User: The target is a DUF7695 domain-containing protein from a viral metagenome.

Target sequence: MPSLIHNGIRYSQTCHAIYCKKCKTVIESKHRHDYKRCPCGAVGVDGGIALGNRVIGELSDMESRAKYLAVVNNTKLWLSLDIIQHYFTTEPIPYI

Starting nanobody, numbered sequentially: QVQLQESGGGLVQPGGSLRLSCAASGSINSDNTMGWYRQDPGKGRELVALIFSNGFTIYAGSVKGRFTISRDNAKNTVYLEMSSLKPEDTAVYYCNARLYSEDYPPENFWGQGTQVTVSS

Predicted starting complex, target first:
């Protein structure tokens, strides 16, 4: 299960999905061998929430719809990748 | 489908204050995050502030201590109180809503934007 660590908080990936900007379709990969491609063929996802999951296609054609879960002060916190990446770009990258 | 409508932008002098509002309509669930982004001409959108459904907040470093985000969950409305405004706060401010569920990928909605101009 892919995860990120920042300031002592673990963010665990719970959804592997992307939005295709060309055909405006969200596609999700749900398990290790679940390759999905959008209807127009421009982008794809594979590997579900397994380590080494991947996206296929030009990054400029897609937006992340990955979902992460963290527990902060005993409360579940749902986050998207771009919010997590914002903090990583303004602070040192932590070890997993 | 969620629709977001921003209001409260305008022209203000340096050191002034503004209050932005964003009303959400449509199917909003309880597991959501709302917030504000801003965009200068020719640049990408940058995060200004977020508020989570549990009340937790996040601010960009450049606005911390000057801006306050709050929400009224009964009205599905989020507010940005901006004080001590500077010319570098000039931007189009966009409301954002992110809806999370157990079974589906997150949904991401944007408003049309409201202009804030800080100038003498």
């Amino acid at each position: 299960m892919p995860s990120l660590i920042h300031n002592g908080i673990r963010y665990s990936q719970t959804c592997h999905a992307i939005y295709c900007k060309k055909c405006k379709t969200v596609i999700e990969s749900k398990h290790r061998h679940d390759y999905k491609r959008c209807p127009c063929g421009a982008v794809g996802v594979d590997g579900g929430i397994a380590l080494g999951n991947r996206v296929i296609g030009e990054l400029s054609d897609m937006e992340s719809r990955a979902k992460y879960l963290a527990v902060v002060n005993n409360t579940k916190l749902w986050l998207s990748l771009d919010i997590i990446q914002h903090y990583f770009t303004t602070e040192p990258i932590p070890y997993i | 489908q969620v629709q977001l409508q921003e209001s409260g932008g305008g022209l203000v002098q340096p050191g002034g204050s503004l209050r932005l509002s964003c009303a959400a309509s449509g199917s909003i669930n309880s597991d959501n995050t709302m917030g504000w982004y801003r965009q200068d001409p020719g640049k990408g959108r940058e995060l200004v502030a977020l508020i989570f459904s549990n009340g937790f907040t996040i601010y960009a470093g450049s606005v911390k201590g000057r801006f306050t985000i709050s929400r009224d969950n009964a009205k599905n409305t989020v507010y940005l109180e901006m004080s001590s405004l500077k010319p570098e706060d000039t931007a189009v401010y966009y409301c954002n809503a992110r809806l999370y569920s157990e079974d589906y990928p997150p949904e991401n909605f944007w408003g049309q934007g409201t202009q804030v101009t800080v100038s003498s």

Expert: All structures and binding outcomes here are predicted, not measured.

User: Predict the consequence of the binder replacement P106D for target engagement.

Expert: Weaker engagement is predicted. Pro106, in CDR3, rests against target Arg65 and Lys67. Aspartate might complement their charges, yet no reliable pose emerges, suggesting that proline's rigid ring matters more. The starting nanobody remains the template, the best design so far.

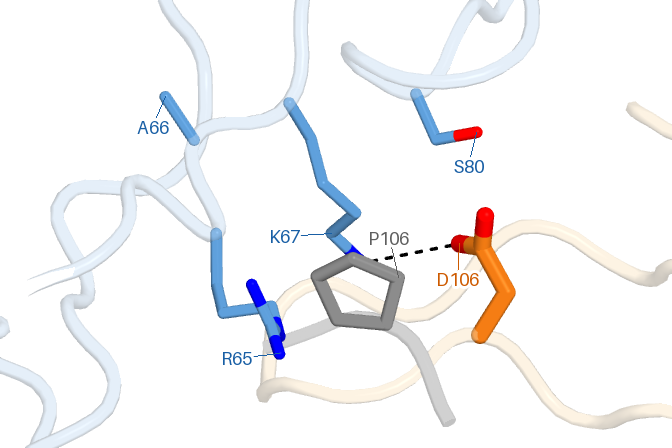
P106D near target Arg65 and Lys67, with the old side chain gray, the new orange and the target blue. Only one of the repeated predictions is pictured each time, with dashes for its possible hydrogen bonds; the discussion ignores those that don't recur across predictions.

User: Does binding get worse or better with P105G?

Expert: Much worse, by prediction. CDR3's Pro105 sits against target strand residues Cys15, Ala17, Val26 and Glu28. Glycine removes the ring and probably loosens the loop, leaving the pose uncertain.

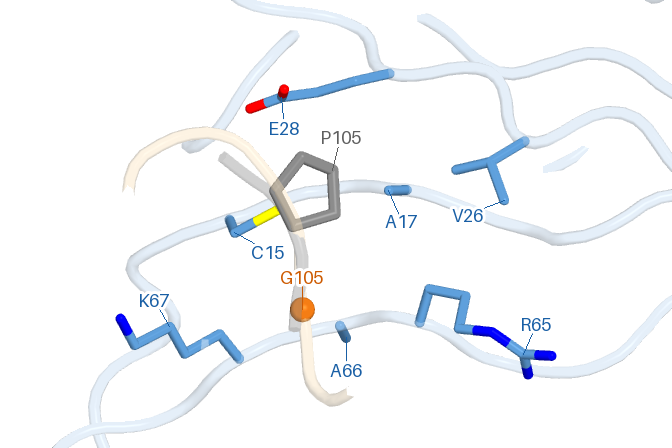
P105G near target Cys15, Ala17, Val26 and Glu28.

User: What does F52I/P105S do to binding?

Expert: It sharply weakens predicted binding. Phe52, in CDR2, loses the aromatic ring that meets target Leu77 and Leu79, while Pro105 becomes polar and more flexible. No dependable pose remains, and either replacement could be responsible.

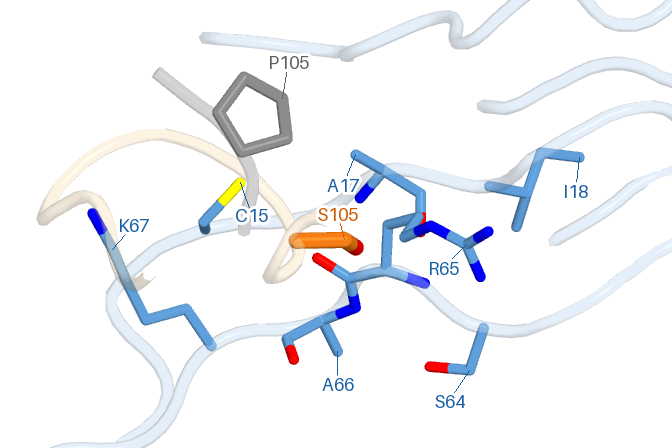
P105S overlaid on the template's pose, near target Cys15 and Ala17.

User: Predict how N54Y affects engagement.

Expert: Expect far weaker engagement. Asn54, in CDR2, only grazes target Thr75, so its contacts hardly explain why the pose becomes uncertain. Tyrosine may be too bulky here.

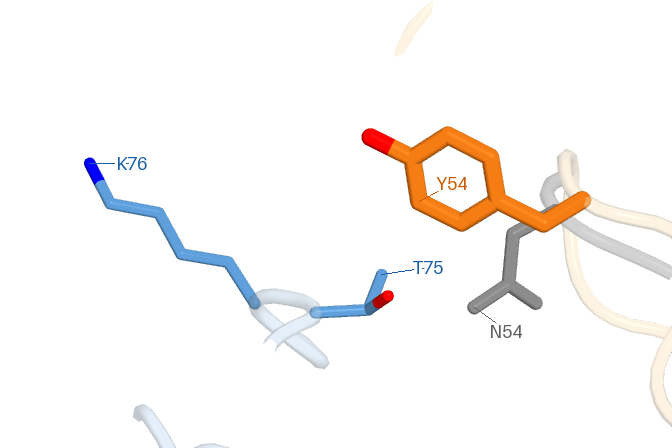
N54Y overlaid on the template's pose, near target Thr75 and Lys76.

User: Is binding worse or better with T33L?

Expert: Far worse, the prediction says. Thr33, in CDR1, just brushes target Trp78. Leucine yields no trustworthy pose, perhaps because it crowds that ring or neighboring binder loops.

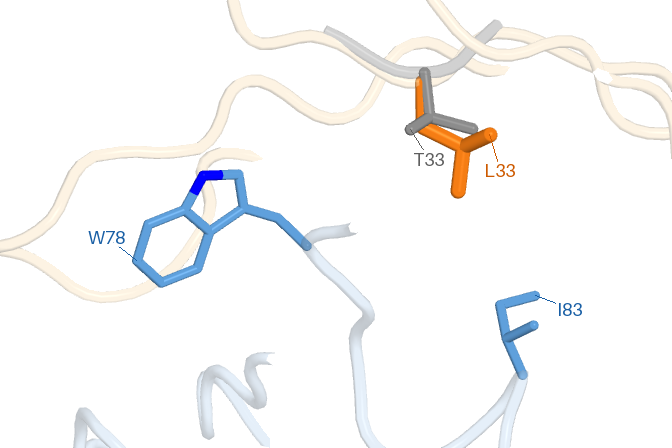
T33L overlaid on the template's pose, near target Trp78 and Ile83.

User: What does P105E do to binding?

Expert: It greatly weakens modelled binding. A flexible, charged side chain replaces the ring on the largely nonpolar patch around target Ala17 and Val26, and the pose becomes unreliable. Target Glu28 may also repel it.

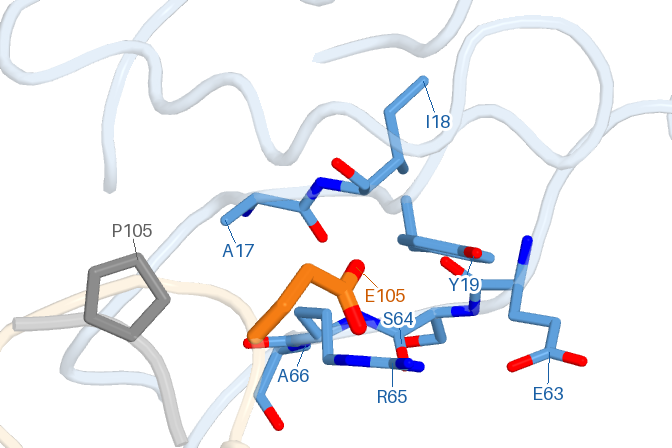
P105E overlaid on the template's pose, near target Ala17 and Glu63.

User: Predict the consequence of S101Y.

Expert: Stronger engagement is expected. Serine and tyrosine at this CDR3 position both hydrogen-bond to target Lys67 through their backbone, so the contacts leave the gain unexplained. S101Y joins the template.

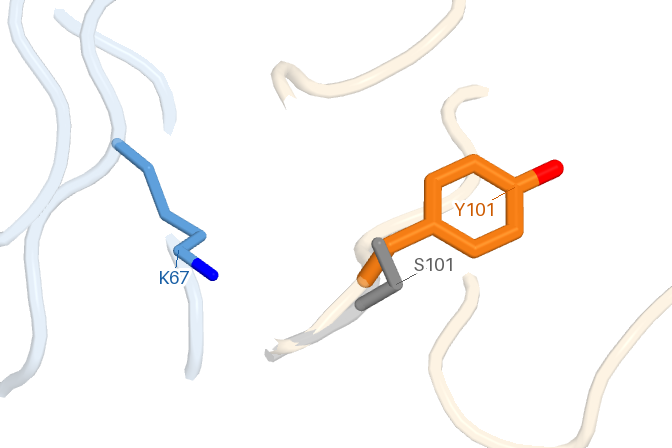
S101Y beside target Lys67.

User: Does Y100E make binding worse or better?

Expert: Much worse, as computed. CDR3's Tyr100 lies against target Lys67, Trp78 and Leu79 and hydrogen-bonds to Ser80. Glutamate gives no credible pose, probably because it cannot replace that broad aromatic surface.

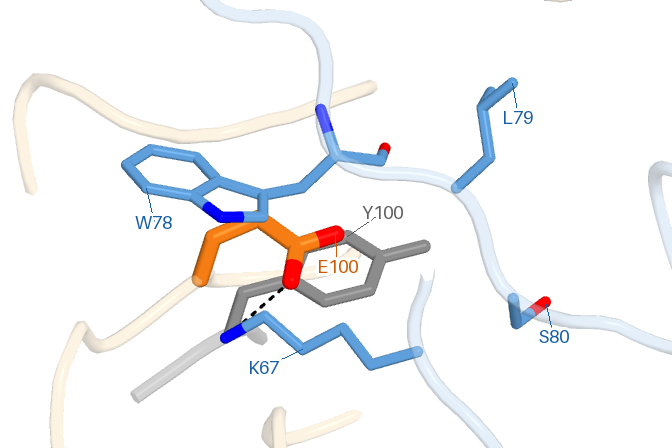
Y100E near target Lys67, Trp78, Leu79 and Ser80.

User: What does P106D do with Tyr101 present?

Expert: It weakens predicted binding severely. Pro106 contacts target Lys67 in this template, and aspartate again leaves the pose unresolved, consistent with the loop needing proline's constraint.

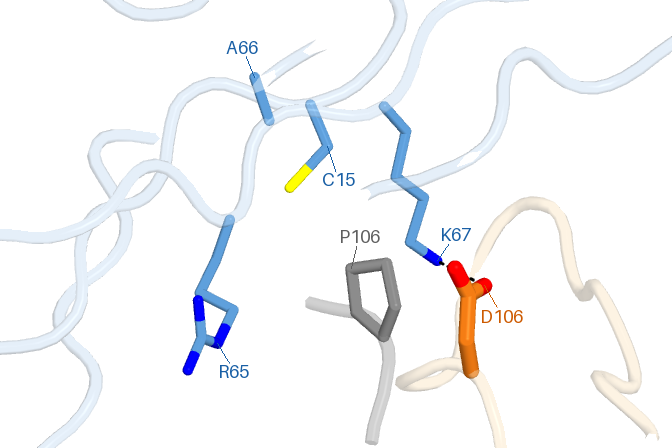
P106D near target Arg65 and Lys67.

User: Predict the effect of N29S/F52W on engagement.

Expert: Expect much stronger engagement. Trp52 keeps phenylalanine's contacts with target Leu77 and Leu79 and, having a ring NH, adds a hydrogen bond to the Trp78 backbone. Binder Asn54 gains one to the target Lys76 backbone, while binder Tyr100 loses one to Ser80 but keeps its bond to that residue's backbone. CDR1 position 29 has no lasting contact either way, so tryptophan seems the likelier cause, though it is not tested alone. Both replacements enter the template.

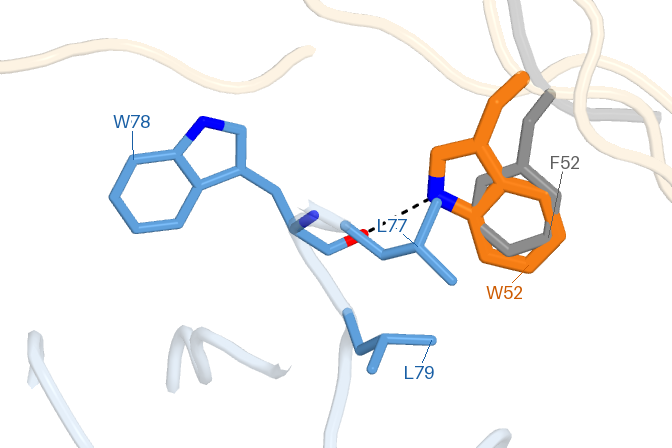
F52W beside target Leu77, Trp78 and Leu79.

User: Is binding worse or better with Y100H?

Expert: Far worse, by prediction. Histidine still touches target Trp78 but loses Lys67, Leu79 and the Ser80 backbone bond. Binder Asp31 trades packing against Trp78 for a hydrogen bond, and binder Asn54 releases target Lys76. A smaller, more polar ring apparently cannot span this site.

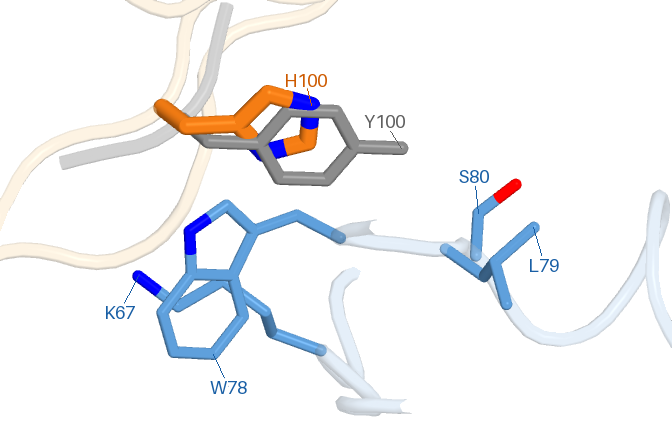
Y100H near target Lys67, Trp78, Leu79 and Ser80.

User: What does Y100V do to binding?

Expert: It sharply reduces predicted binding, with no settled pose. Valine is hydrophobic but presumably too short to bridge target Lys67, Trp78 and Leu79, and it has no hydroxyl for Ser80.

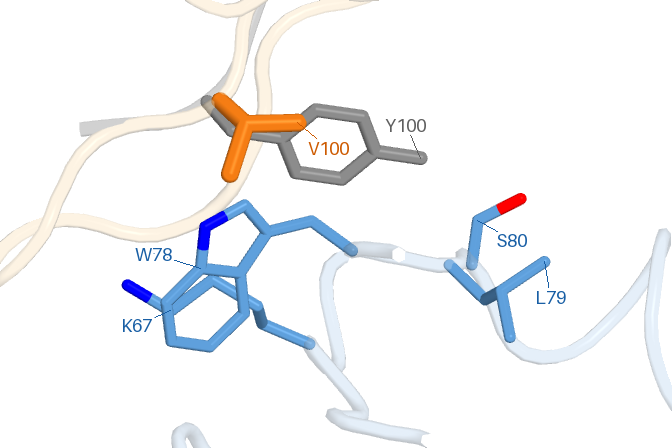
Y100V overlaid on the template's pose, near target Trp78 and Leu79.

User: Predict the consequence of Y59F/Y100S.

Expert: Far weaker engagement is predicted, and the pose is uncertain. CDR2's Tyr59, which only skims target Tyr87, loses its hydroxyl, while position 100 keeps a hydroxyl but loses its ring. The other Tyr100 designs suggest the missing ring could suffice.

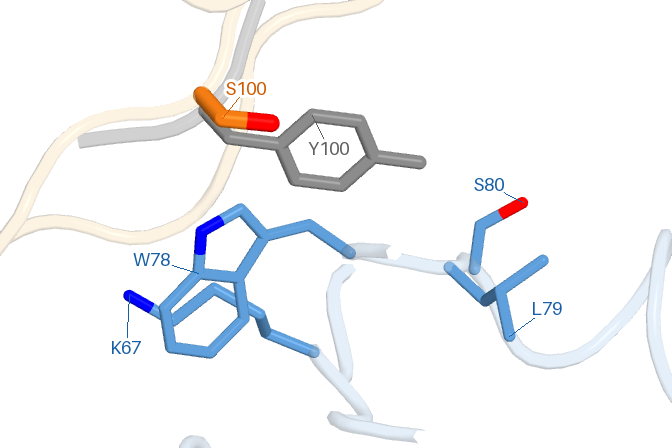
Y100S overlaid on the template's pose, near target Trp78 and Ser80.

User: Does binding get worse or better with Y59D/Y100G?

Expert: Much worse, as modelled, without a convincing pose. Aspartate puts a charge near target Tyr87, and glycine removes the side chain lying against target Trp78 and Leu79. Position 59 never changes alone, so its share is unknown.

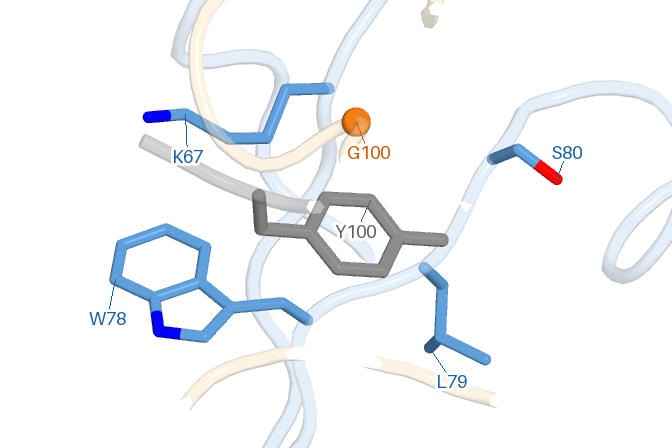
Y100G overlaid on the template's pose, near target Trp78 and Leu79.

User: What does L50V/N54D do to binding?

Expert: It greatly weakens computed binding and leaves the pose in doubt. In CDR2, valine shortens the side chain reaching target Ile83, and aspartate lacks the amide donor that probably bonds to the target Lys76 backbone. Either could matter.

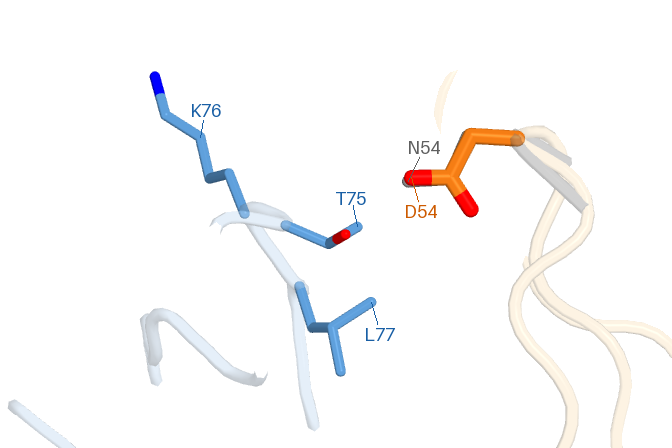
N54D overlaid on the template's pose, near target Thr75, Lys76 and Leu77.

User: Predict how R98Y affects engagement.

Expert: Expect stronger engagement. Arg98, in CDR3, forms a salt bridge with target Asp82, hydrogen-bonds to Ser80 and touches Ile83, whereas tyrosine simply rests on Ser80. The contacts don't explain the gain, but the salt bridge appears dispensable. R98Y joins the template.

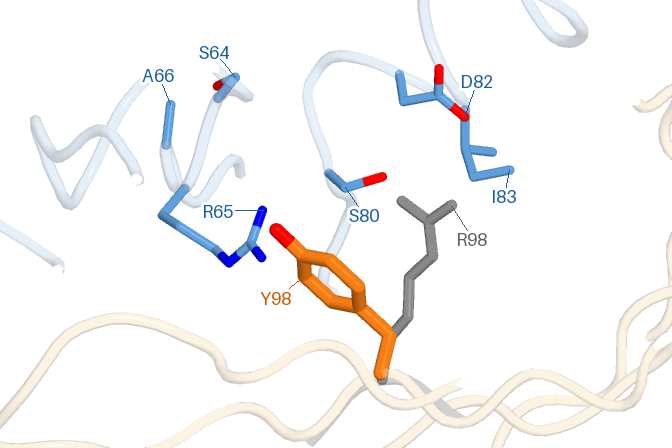
R98Y near target Ser80, Asp82 and Ile83.

User: Is binding worse or better with P105L?

Expert: Much worse, by prediction. Leucine keeps contact with target Val26 and Glu28 but loses Cys15 and Ala17. Alongside the other replacements here, this suggests that the patch needs proline's compact, rigid shape as well as its nonpolar character.

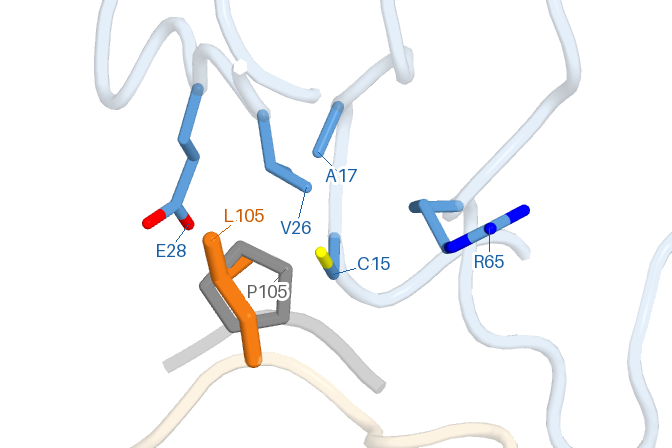
P105L near target Cys15, Ala17, Val26 and Glu28.

User: What does I58E do to binding?

Expert: It weakens predicted binding drastically. Ile58, in CDR2, nestles against target helix residues Tyr87 and Phe88. Glutamate gives no reliable pose, probably because burying a charge against those rings is costly.

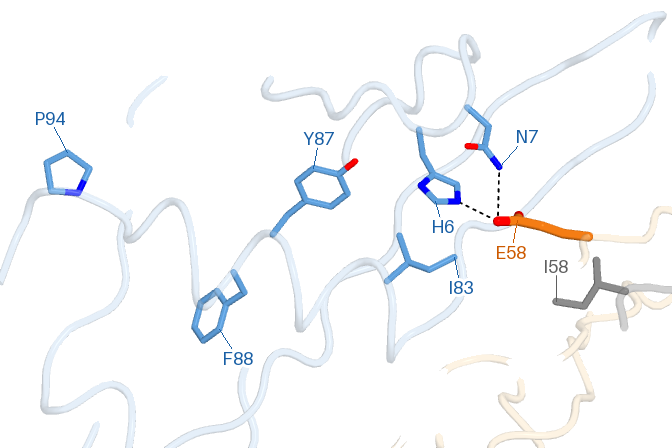
I58E overlaid on the template's pose, near target Tyr87 and Phe88.

User: Which design is best overall, and what does this target want?

Expert: The best carries N29S/F52W/R98Y/S101Y. It has a confidently modelled interface and is predicted to bind far better than the start.

Final sequence: QVQLQESGGGLVQPGGSLRLSCAASGSISSDNTMGWYRQDPGKGRELVALIWSNGFTIYAGSVKGRFTISRDNAKNTVYLEMSSLKPEDTAVYYCNAYLYYEDYPPENFWGQGTQVTVSS

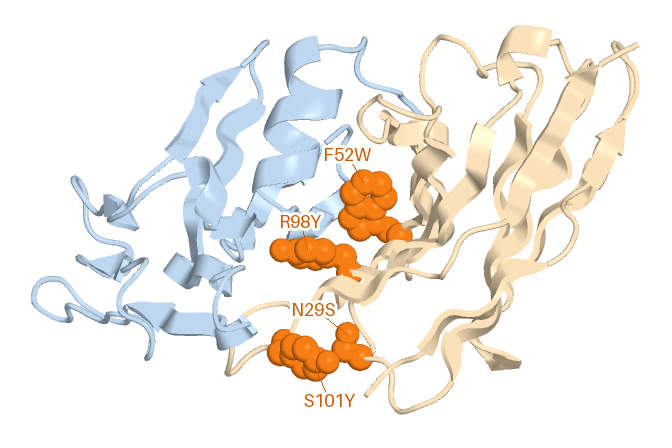
The final complex, with the target pale blue, the binder pale orange and the changed side chains as orange spheres.

The predictions favor large aromatics along the target's Leu77 to Ser80 stretch: binder Trp52 and Tyr100 each combine packing with a hydrogen bond to the target backbone. They favor prolines at binder positions 105 and 106, against the target's Cys15/Ala17/Val26 patch and Arg65/Lys67 respectively. In CDR2, they favor hydrophobic Ile58 against target Tyr87 and Phe88, and Asn54 beside target Lys76. Binder Leu50 covers target Ile83, though its contribution is not isolated. Tyrosines at binder positions 98 and 101 help for reasons that remain unclear.

The predictions argue against shrinking Tyr100, replacing either proline, adding bulk at binder positions 33 or 54, and placing acidic side chains at 58, 100, 105 or 106, even where a target lysine or arginine lies close by.